# Side-chain swaps in a minibinder against a DUF6795 protein

The target was a DUF6795 domain-containing protein from Methylocaldum marinum, possibly a single domain of it: MSLFAKKVMFSEVTGFVTLNGEPVKGAEIDQVYQWSWDEKKEEARTTTDDQGVFTFPLREKSGVISSIMPHEPVIFQQITIKYQGKNYVAWQHSKHNYDRYGELKGKKLVLRCELSDQPRNDGYVFGICTY

The starting binder had 73 residues in three helices: SEKDNEDVKKELIVYFRRLLKANPGLSLDEAMRMFMRRVERVLEENEAEDYDAQKANVEYILRRVKKVLEAEQ

Predicted starting complex, target first:
């Protein structure tokens, strides 16, 4: 147990965006996370490359107070895709741990996002992407 | 790392400021002693690796926090 260990807010993400199976270049991708402990909303933005790929780095926070005070770990996470004036929810999840890759029980976050798909809720993640 | 220690220092400054404001009869020294007792309990209860090193690092950071808060008086 380390008081100074960083807490993962959002693990690294790699995503691939298609429309009717074709890679989508230049889609705007917004990442949002909010740690319930400090209630701060954090935001980042990127775009898809020529192959329809986007990435986000590991997002971490530290805190000694949150390490010594009892609490439930909760981080709200969202990724949205904006393309041709339309918004798509790629990922919406409540992370209940501070572990890297703890969103998917150790599996890396590799999202495949077909914009013609309808969003679904599988009990863990809401959105259009498969993972 | 020293960057991580700066982040913790900023966090603790906010924490102690709020604690002293909410408790006008509480001195900074008393508040820091109470905080260290909690740190020690948590480290002991969780059988922390590097107990002495972690405790020493918190004490180091608290000395810096104390200097900042005393300069505000």
């Amino acid at each position: 147990m380390s008081l100074f260990a960083k807490k993962v807010m959002f693990s690294e993400v790699t995503g691939f965006v298609t429309l009717n199976g074709e890679p989508v270049k230049g889609a705007e991708i917004d990442q949002v996370y909010q740690w319930s402990w400090d209630e701060k909303k954090e935001e980042a933005r990127t775009t898809t490359d020529d192959q329809g790929v986007f990435t986000f780095p590991l997002r971490e926070k530290s805190g000694v107070i949150s390490s010594i005070m009892p609490h439930e770990p909760v981080i709200f996470q969202q990724i949205t895709i904006k393309y041709q004036g339309k918004n798509y929810v790629a990922w919406q999840h409540s992370k209940h741990n501070y572990d890297r890759y703890g969103e998917l029980k150790g599996k890396k976050l590799v999202l495949r996002c077909e914009l013609s798909d309808q969003p679904r809720n599988d009990g863990y993640v809401f959105g259009i992407c498969t993972y | 790392s020293e960057k991580d220690n700066e982040d913790v220092k900023k966090e603790l400054i906010v924490y102690f400021r709020r604690l002293l404001k909410a408790n006008p009869g509480l001195s900074l020294d008393e508040a820091m002693r109470m905080f260290m007792r909690r740190v020690e309990r948590v480290l002991e209860e969780n059988e922390a690796e590097d107990y002495d090193a972690q405790k020493a690092n918190v004490e180091y950071i608290l000395r810096r926090v104390k200097k900042v808060l005393e300069a505000e008086q």

The site combined the target's N-terminal segment, Met1 to Lys6, with a largely hydrophobic stretch from Gly63 to Met69 that included a short helix. Binder helix 1 lay mainly against target Val64 and Ile65, helix 2 against Ile68 and the N-terminus, and helix 3 along Met1 to Phe4.

Every structure and every effect on binding described here is a computed prediction rather than a measurement. Each mutant was made from, and compared with, the best design so far, called the parent.

## 1. Q54Y

Gln54, on binder helix 3, hydrogen-bonded to the backbone of target Met1 and Leu3 and rested against Ser2. Tyrosine here was predicted to be severely damaging. The mutant had no reliable modelled pose, perhaps because a bulky ring could not replace the amide's bonds to the main chain.

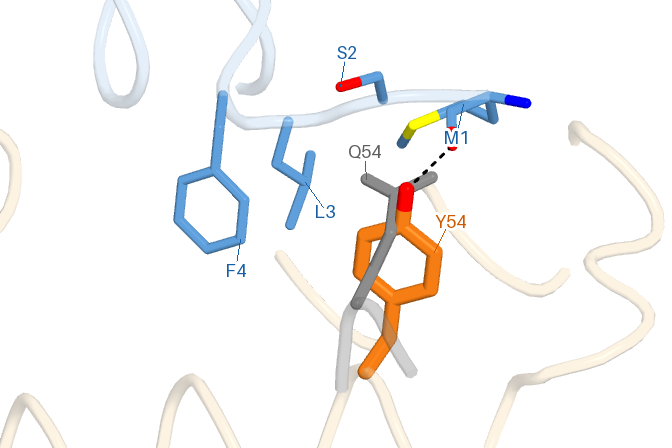
Q54Y beside target Met1 to Phe4, with the old side chain gray, the new one orange and target residues blue. Dashes in these pictures mark polar contacts in a single prediction; only those that persist from model to model count as bonds in the text.

## 2. L43F

Leu43, on helix 2, touched target Leu3. The swap to phenylalanine was computed to be unfavorable. No dependable placement emerged, so crowding by the larger ring was only a possible explanation.

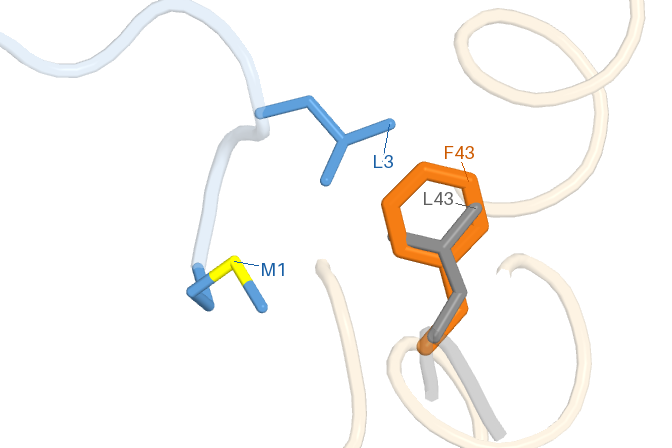
L43F with target Met1 and Leu3.

## 3. Q54N

Asparagine kept the amide with which binder Gln54 bonded to the target backbone, but on a side chain one carbon shorter. This mutant was predicted to bind worse. Its pose was uncertain, and the amide may have fallen short of its partners.

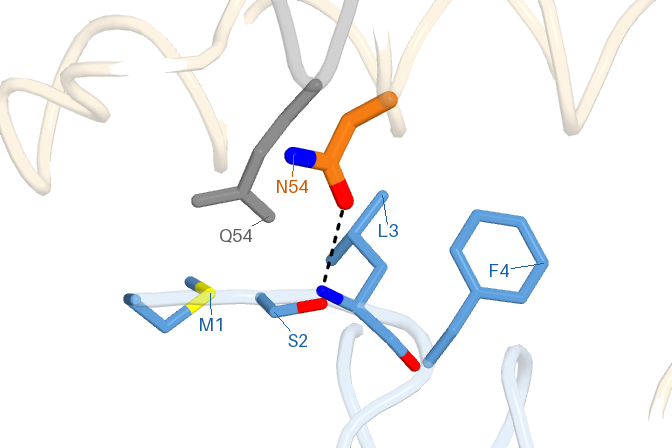
Q54N near target Met1, Ser2, Leu3 and Phe4.

## 4. Q54L

Leucine offered roughly the bulk of Gln54 without the polar tip that engaged target Met1 and Leu3. It came out behind in the prediction. Again no pose could be trusted, suggesting that filling the space was insufficient.

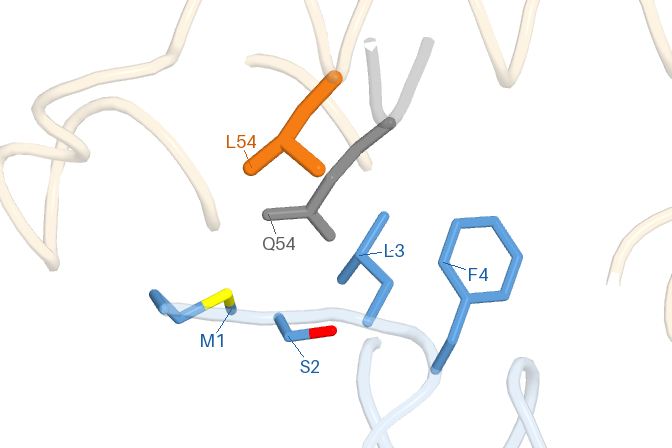
Q54L alongside target Met1 to Phe4.

## 5. N57D

Asn57, on helix 3, lay against target Phe4. Aspartate, similar in shape but negatively charged, was predicted to be neutral. It kept the same contact, which apparently did not require an amide. The parent was retained.

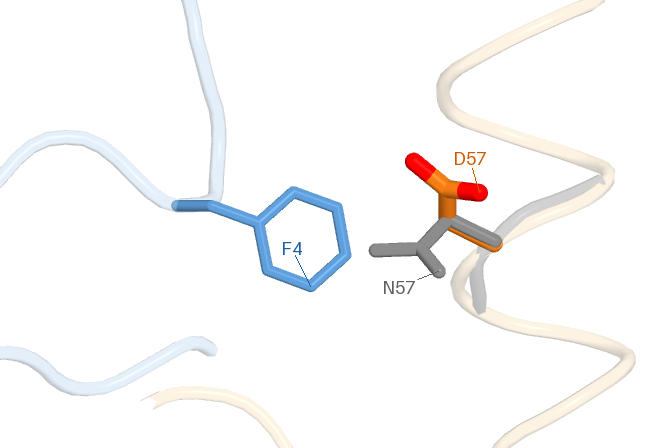
N57D next to target Phe4.

## 6. N57R

The same neighbor of target Phe4, binder Asn57, was next replaced with arginine. The swap was computed to be favorable, and this mutant became the parent.

Arg57 still touched Phe4. Elsewhere, binder Val39 gained contact with target Ile68, while binder Asp4 lost its salt bridge to target Lys6. Arginine's long chain and flat cationic tip can suit an aromatic ring, although the contacts alone did not explain the gain.

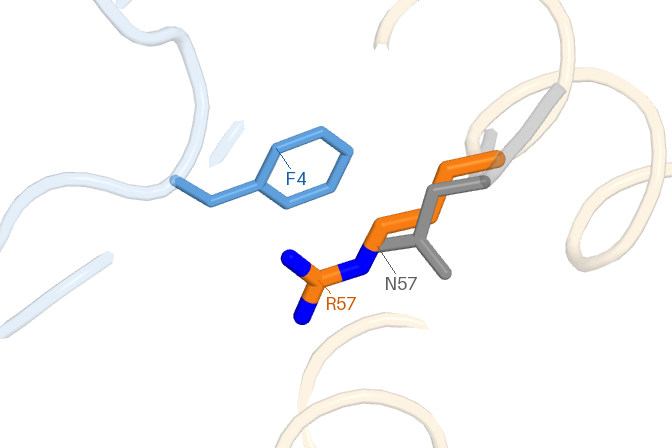
N57R and target Phe4.

## 7. R38K/Q54D

Arg38, on helix 2, lay across target Ile68 and Met69, while Gln54 held the target's N-terminal backbone. Changing them to lysine and aspartate was predicted to be deleterious.

Lys38 only grazed its former partners. Asp54 touched target Phe4 but lost the backbone hydrogen bonds. Either loss could have been responsible.

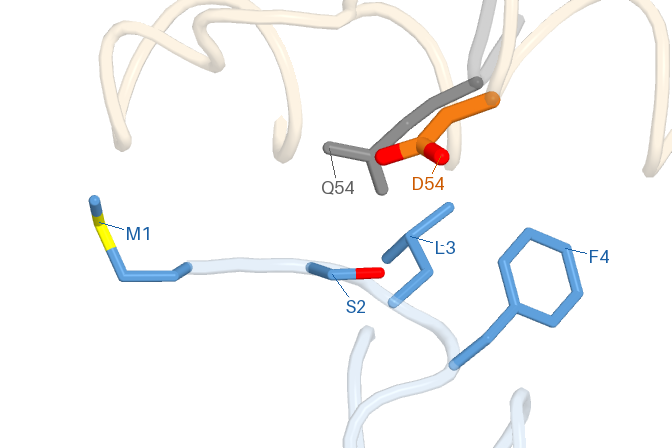
The Q54D swap with target Met1 to Phe4.

## 8. L12I

Leu12, on helix 1, contacted target Ile65. Its isomer isoleucine was predicted to be tolerated, with no real gain, so the parent stayed. Ile12 scarcely reached Ile65, suggesting that close packing from this position mattered little.

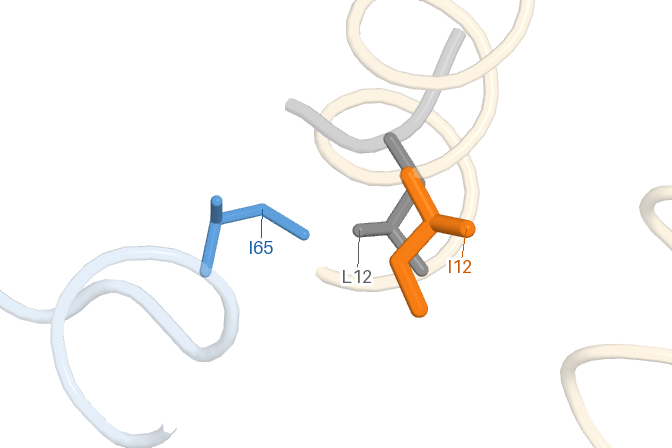
L12I beside target Ile65.

## 9. E11V

Glu11, on helix 1, rested on target Gly63 and Ile65 and hydrogen-bonded to the backbone of Val64 and Ile65. With valine in its place, the binder was predicted to bind worse.

Val11 merely brushed target Trp37, Asp38 and Ile65. New contacts elsewhere, including the restored salt bridge from binder Asp4 to target Lys6, did not compensate. A carboxylate can accept hydrogen bonds from exposed backbone NH groups at the start of a helix, a likely role that valine could not fill.

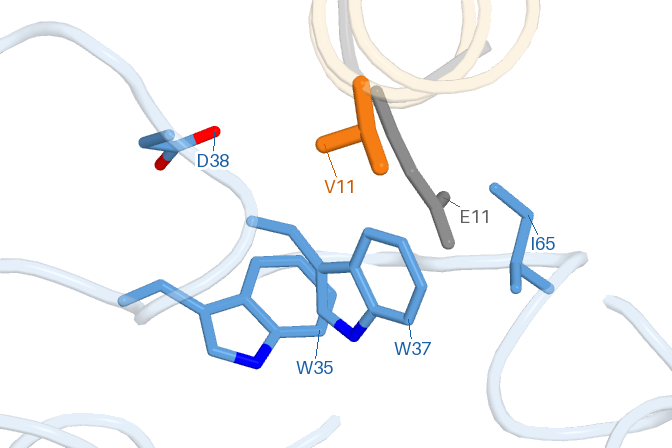
E11V with target Trp35, Trp37, Asp38 and Ile65, the old binder superimposed on the new pose.

## 10. Q54L

Leucine was tried again, now with Arg57 present, in a parent whose Gln54 bonded to target Met1 and Leu3 and touched Ser2 and Phe4. The swap was computed to be unfavorable.

This time the pose was interpretable. Leu54 kept only the Phe4 contact, and binder Ile61 also met that ring. Hydrophobic packing seemed a poor exchange for the backbone bonds.

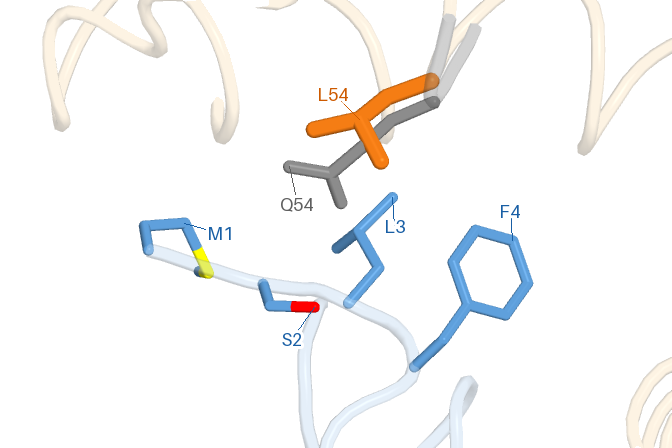
Q54L in the Arg57 background, with target Met1 to Phe4.

## 11. F35V/I61F

Phe35, on helix 2, covered target Ile65 and Ile68, whereas Ile61, on helix 3, hardly reached target Phe4. Shrinking the first to valine and enlarging the second to phenylalanine was predicted to be advantageous. Both swaps were carried forward.

Val35 kept the Ile65 contact, and Phe61 settled against Phe4. Along helix 1, Lys3 bonded to the backbone of target Glu60, Asp4 paired with target Lys6 and Asp7 touched target Lys61, although Val8 left target Val64. Redistributing bulk may have seated the binder better, but neither swap was tested alone.

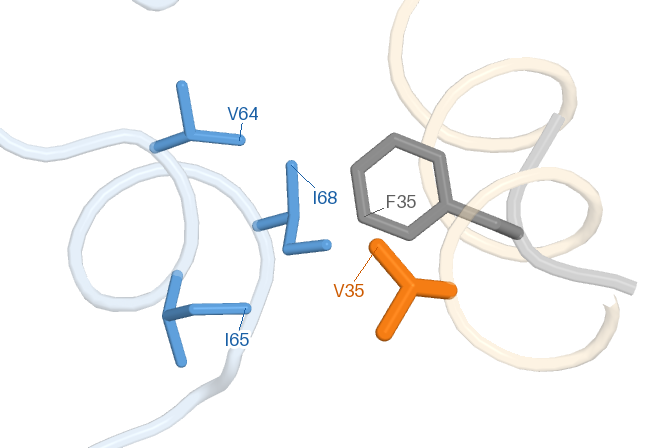
The F35V swap with target Val64, Ile65 and Ile68.

## 12. V14F

Val14, on helix 1, touched Glu39 in a neighboring target loop. The phenylalanine mutant came out ahead in the prediction and became the parent.

Phe14 spread across target Trp37, Asp38 and Glu39, and binder Glu11 added packing against target Val64. The ring probably helped by covering loop surface beyond valine's reach.

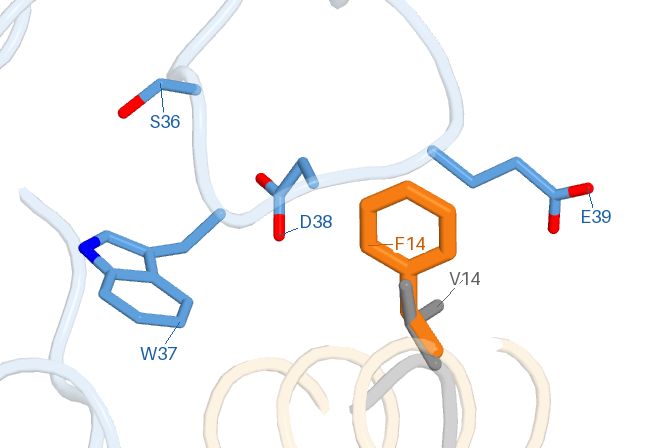
V14F against target Ser36, Trp37, Asp38 and Glu39.

## 13. V39W

Val39, on helix 2, contacted target Ile68. Tryptophan at this position was predicted to be strongly deleterious.

Trp39 reached target Leu3, Val64 and Ile68 and even hydrogen-bonded to the Val64 backbone. However, the contacts of helix 1 rearranged: binder Lys3, Asp7 and Val8 left target Glu60, Lys61 and Ser62, respectively, and Asp7 and Val8 found other partners. The large ring may have wedged the binder out of its preferred position.

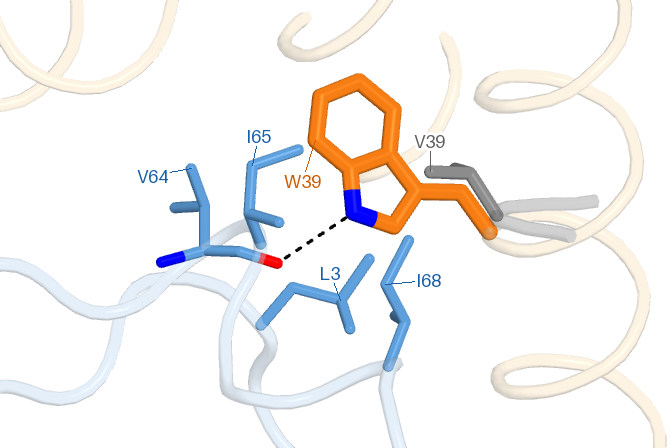
V39W among target Leu3, Val64, Ile65 and Ile68.

## 14. K3R/R38W

Binder Lys3 hydrogen-bonded to the backbone of target Glu60, and Arg38 lay on target Ile68 and Met69. The mutant carrying arginine and tryptophan at these positions was predicted to bind worse.

Arg3 lost the bond and only skimmed target Tyr33 and Glu42, while Trp38 preserved both packing contacts. The missing bond was a plausible cause, but a cost from tryptophan could not be excluded.

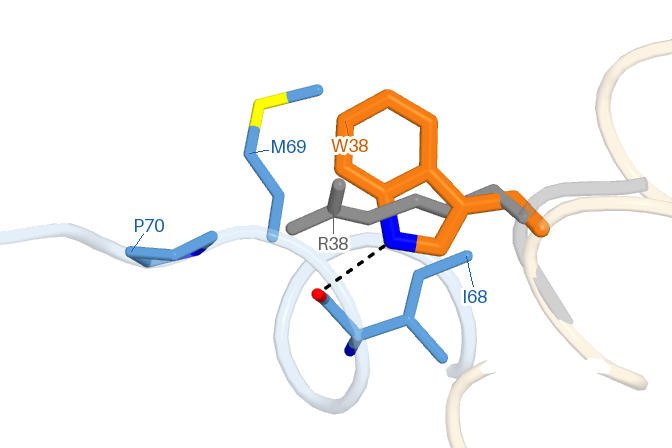
The R38W swap with target Ile68, Met69 and Pro70.

## 15. K10R

Lys10, on helix 1, had no consistent contact with the target. Arginine was predicted to be beneficial, and the swap was kept.

Arg10 formed a salt bridge with target Asp38 and lay against Lys40, though it also approached the positive charge of Lys61. Binder Asp7 now paired with that lysine, and binder Glu11 touched target Trp35. The longer reach and broader charged tip of arginine probably secured an ion pair that lysine could not sustain.

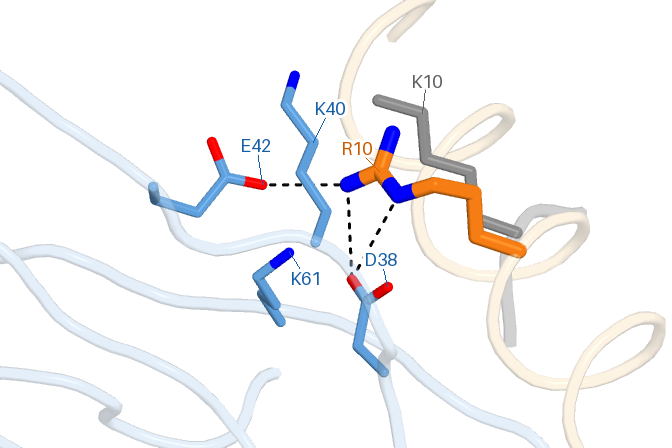
K10R with target Asp38, Lys40, Glu42 and Lys61.

## 16. Q54F

In the new parent, Gln54 still bonded to the backbone of target Met1 and Leu3. Phenylalanine came out behind in the prediction.

Phe54 touched target Ser2 and Phe4 without those bonds, and binder Val39 lost contact with target Leu3. As with the earlier replacements, the likely fault was the absence of an amide at the proper distance.

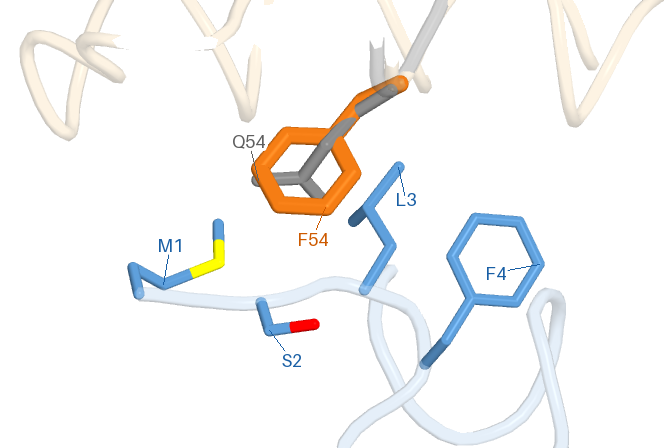
Q54F beside target Met1 to Phe4.

## 17. E11D/Y15K

Glu11 now hydrogen-bonded to the target backbone from Val64 to Ser66 and to the Ser66 side chain. One helical turn away, binder Tyr15 contacted target Trp37, Ile65 and Met69. Swapping in aspartate and lysine was computed to be highly unfavorable.

Asp11 touched only target Gly63, and Lys15 only Ile65. The salt bridges from binder Asp7 to target Lys61 and from binder Arg17 to target Glu39 also disappeared. Aspartate was probably too short for the hydrogen bonds and lysine too slender to replace the ring, but their separate costs remained unknown.

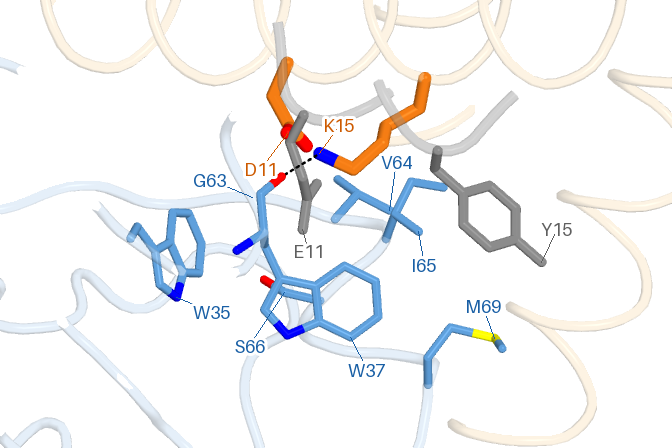
E11D/Y15K with target Trp35, Trp37, Gly63 to Ser66 and Met69.

## 18. V39F/V58I

Binder Val39 touched target Leu3 and Ile68, and Val58, on helix 3, touched target Phe4 and Val64. Enlarging them to phenylalanine and isoleucine was predicted to be damaging.

Phe39 added contacts with target Val64 and Ile65, but Ile58 lost Val64 and binder Val35 lost Ile65. Crowding at position 39 would agree with the tryptophan result, although isoleucine may have contributed.

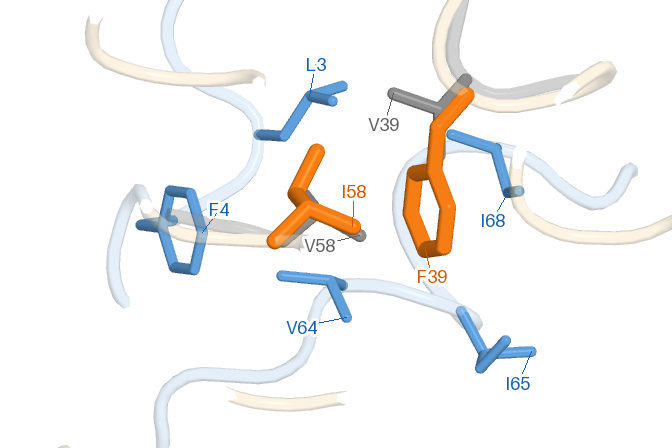
V39F/V58I with target Leu3, Phe4, Val64, Ile65 and Ile68.

## What the target wants from a binder

The best design was mutant 15, which carried K10R/V14F/F35V/N57R/I61F. It had a confidently modelled interface and was predicted to bind far better than the starting binder.

Its sequence was: SEKDNEDVKRELIFYFRRLLKANPGLSLDEAMRMVMRRVERVLEENEAEDYDAQKARVEYFLRRVKKVLEAEQ

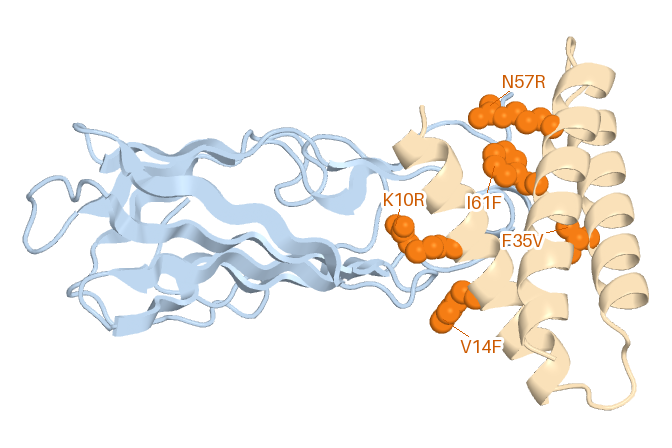
The final complex, with the target pale blue, the binder pale orange and side chains that differ from the start as orange spheres.

The predictions favored polar side chains long enough to reach the target's backbone: Gln54 for target Met1 and Leu3, and Glu11 for target Val64 to Ser66. Every mutant that altered either position fell behind.

Around these anchors, they favored hydrophobic packing of suitable size. Target Phe4 was met by binder Arg57, Val58 and Phe61, the last supported only together with the smaller Val35. Binder Phe14 and Tyr15 supplied aromatic surface near target Trp37. At the edge, binder Arg10 paired with target Asp38, flanked by salt bridges from binder Asp7 and Arg17. Position 12 accepted either leucine or isoleucine.

The predictions argued against shortening the anchors or removing their polar tips, and against aromatic bulk at binder positions 39 and 43, where valine and leucine fitted the surface around target Leu3. Lys3 and Arg38 also appeared worth keeping, though both were changed only in double mutants. Added contacts tended to be favored when the existing hydrogen bonds and packing survived around them.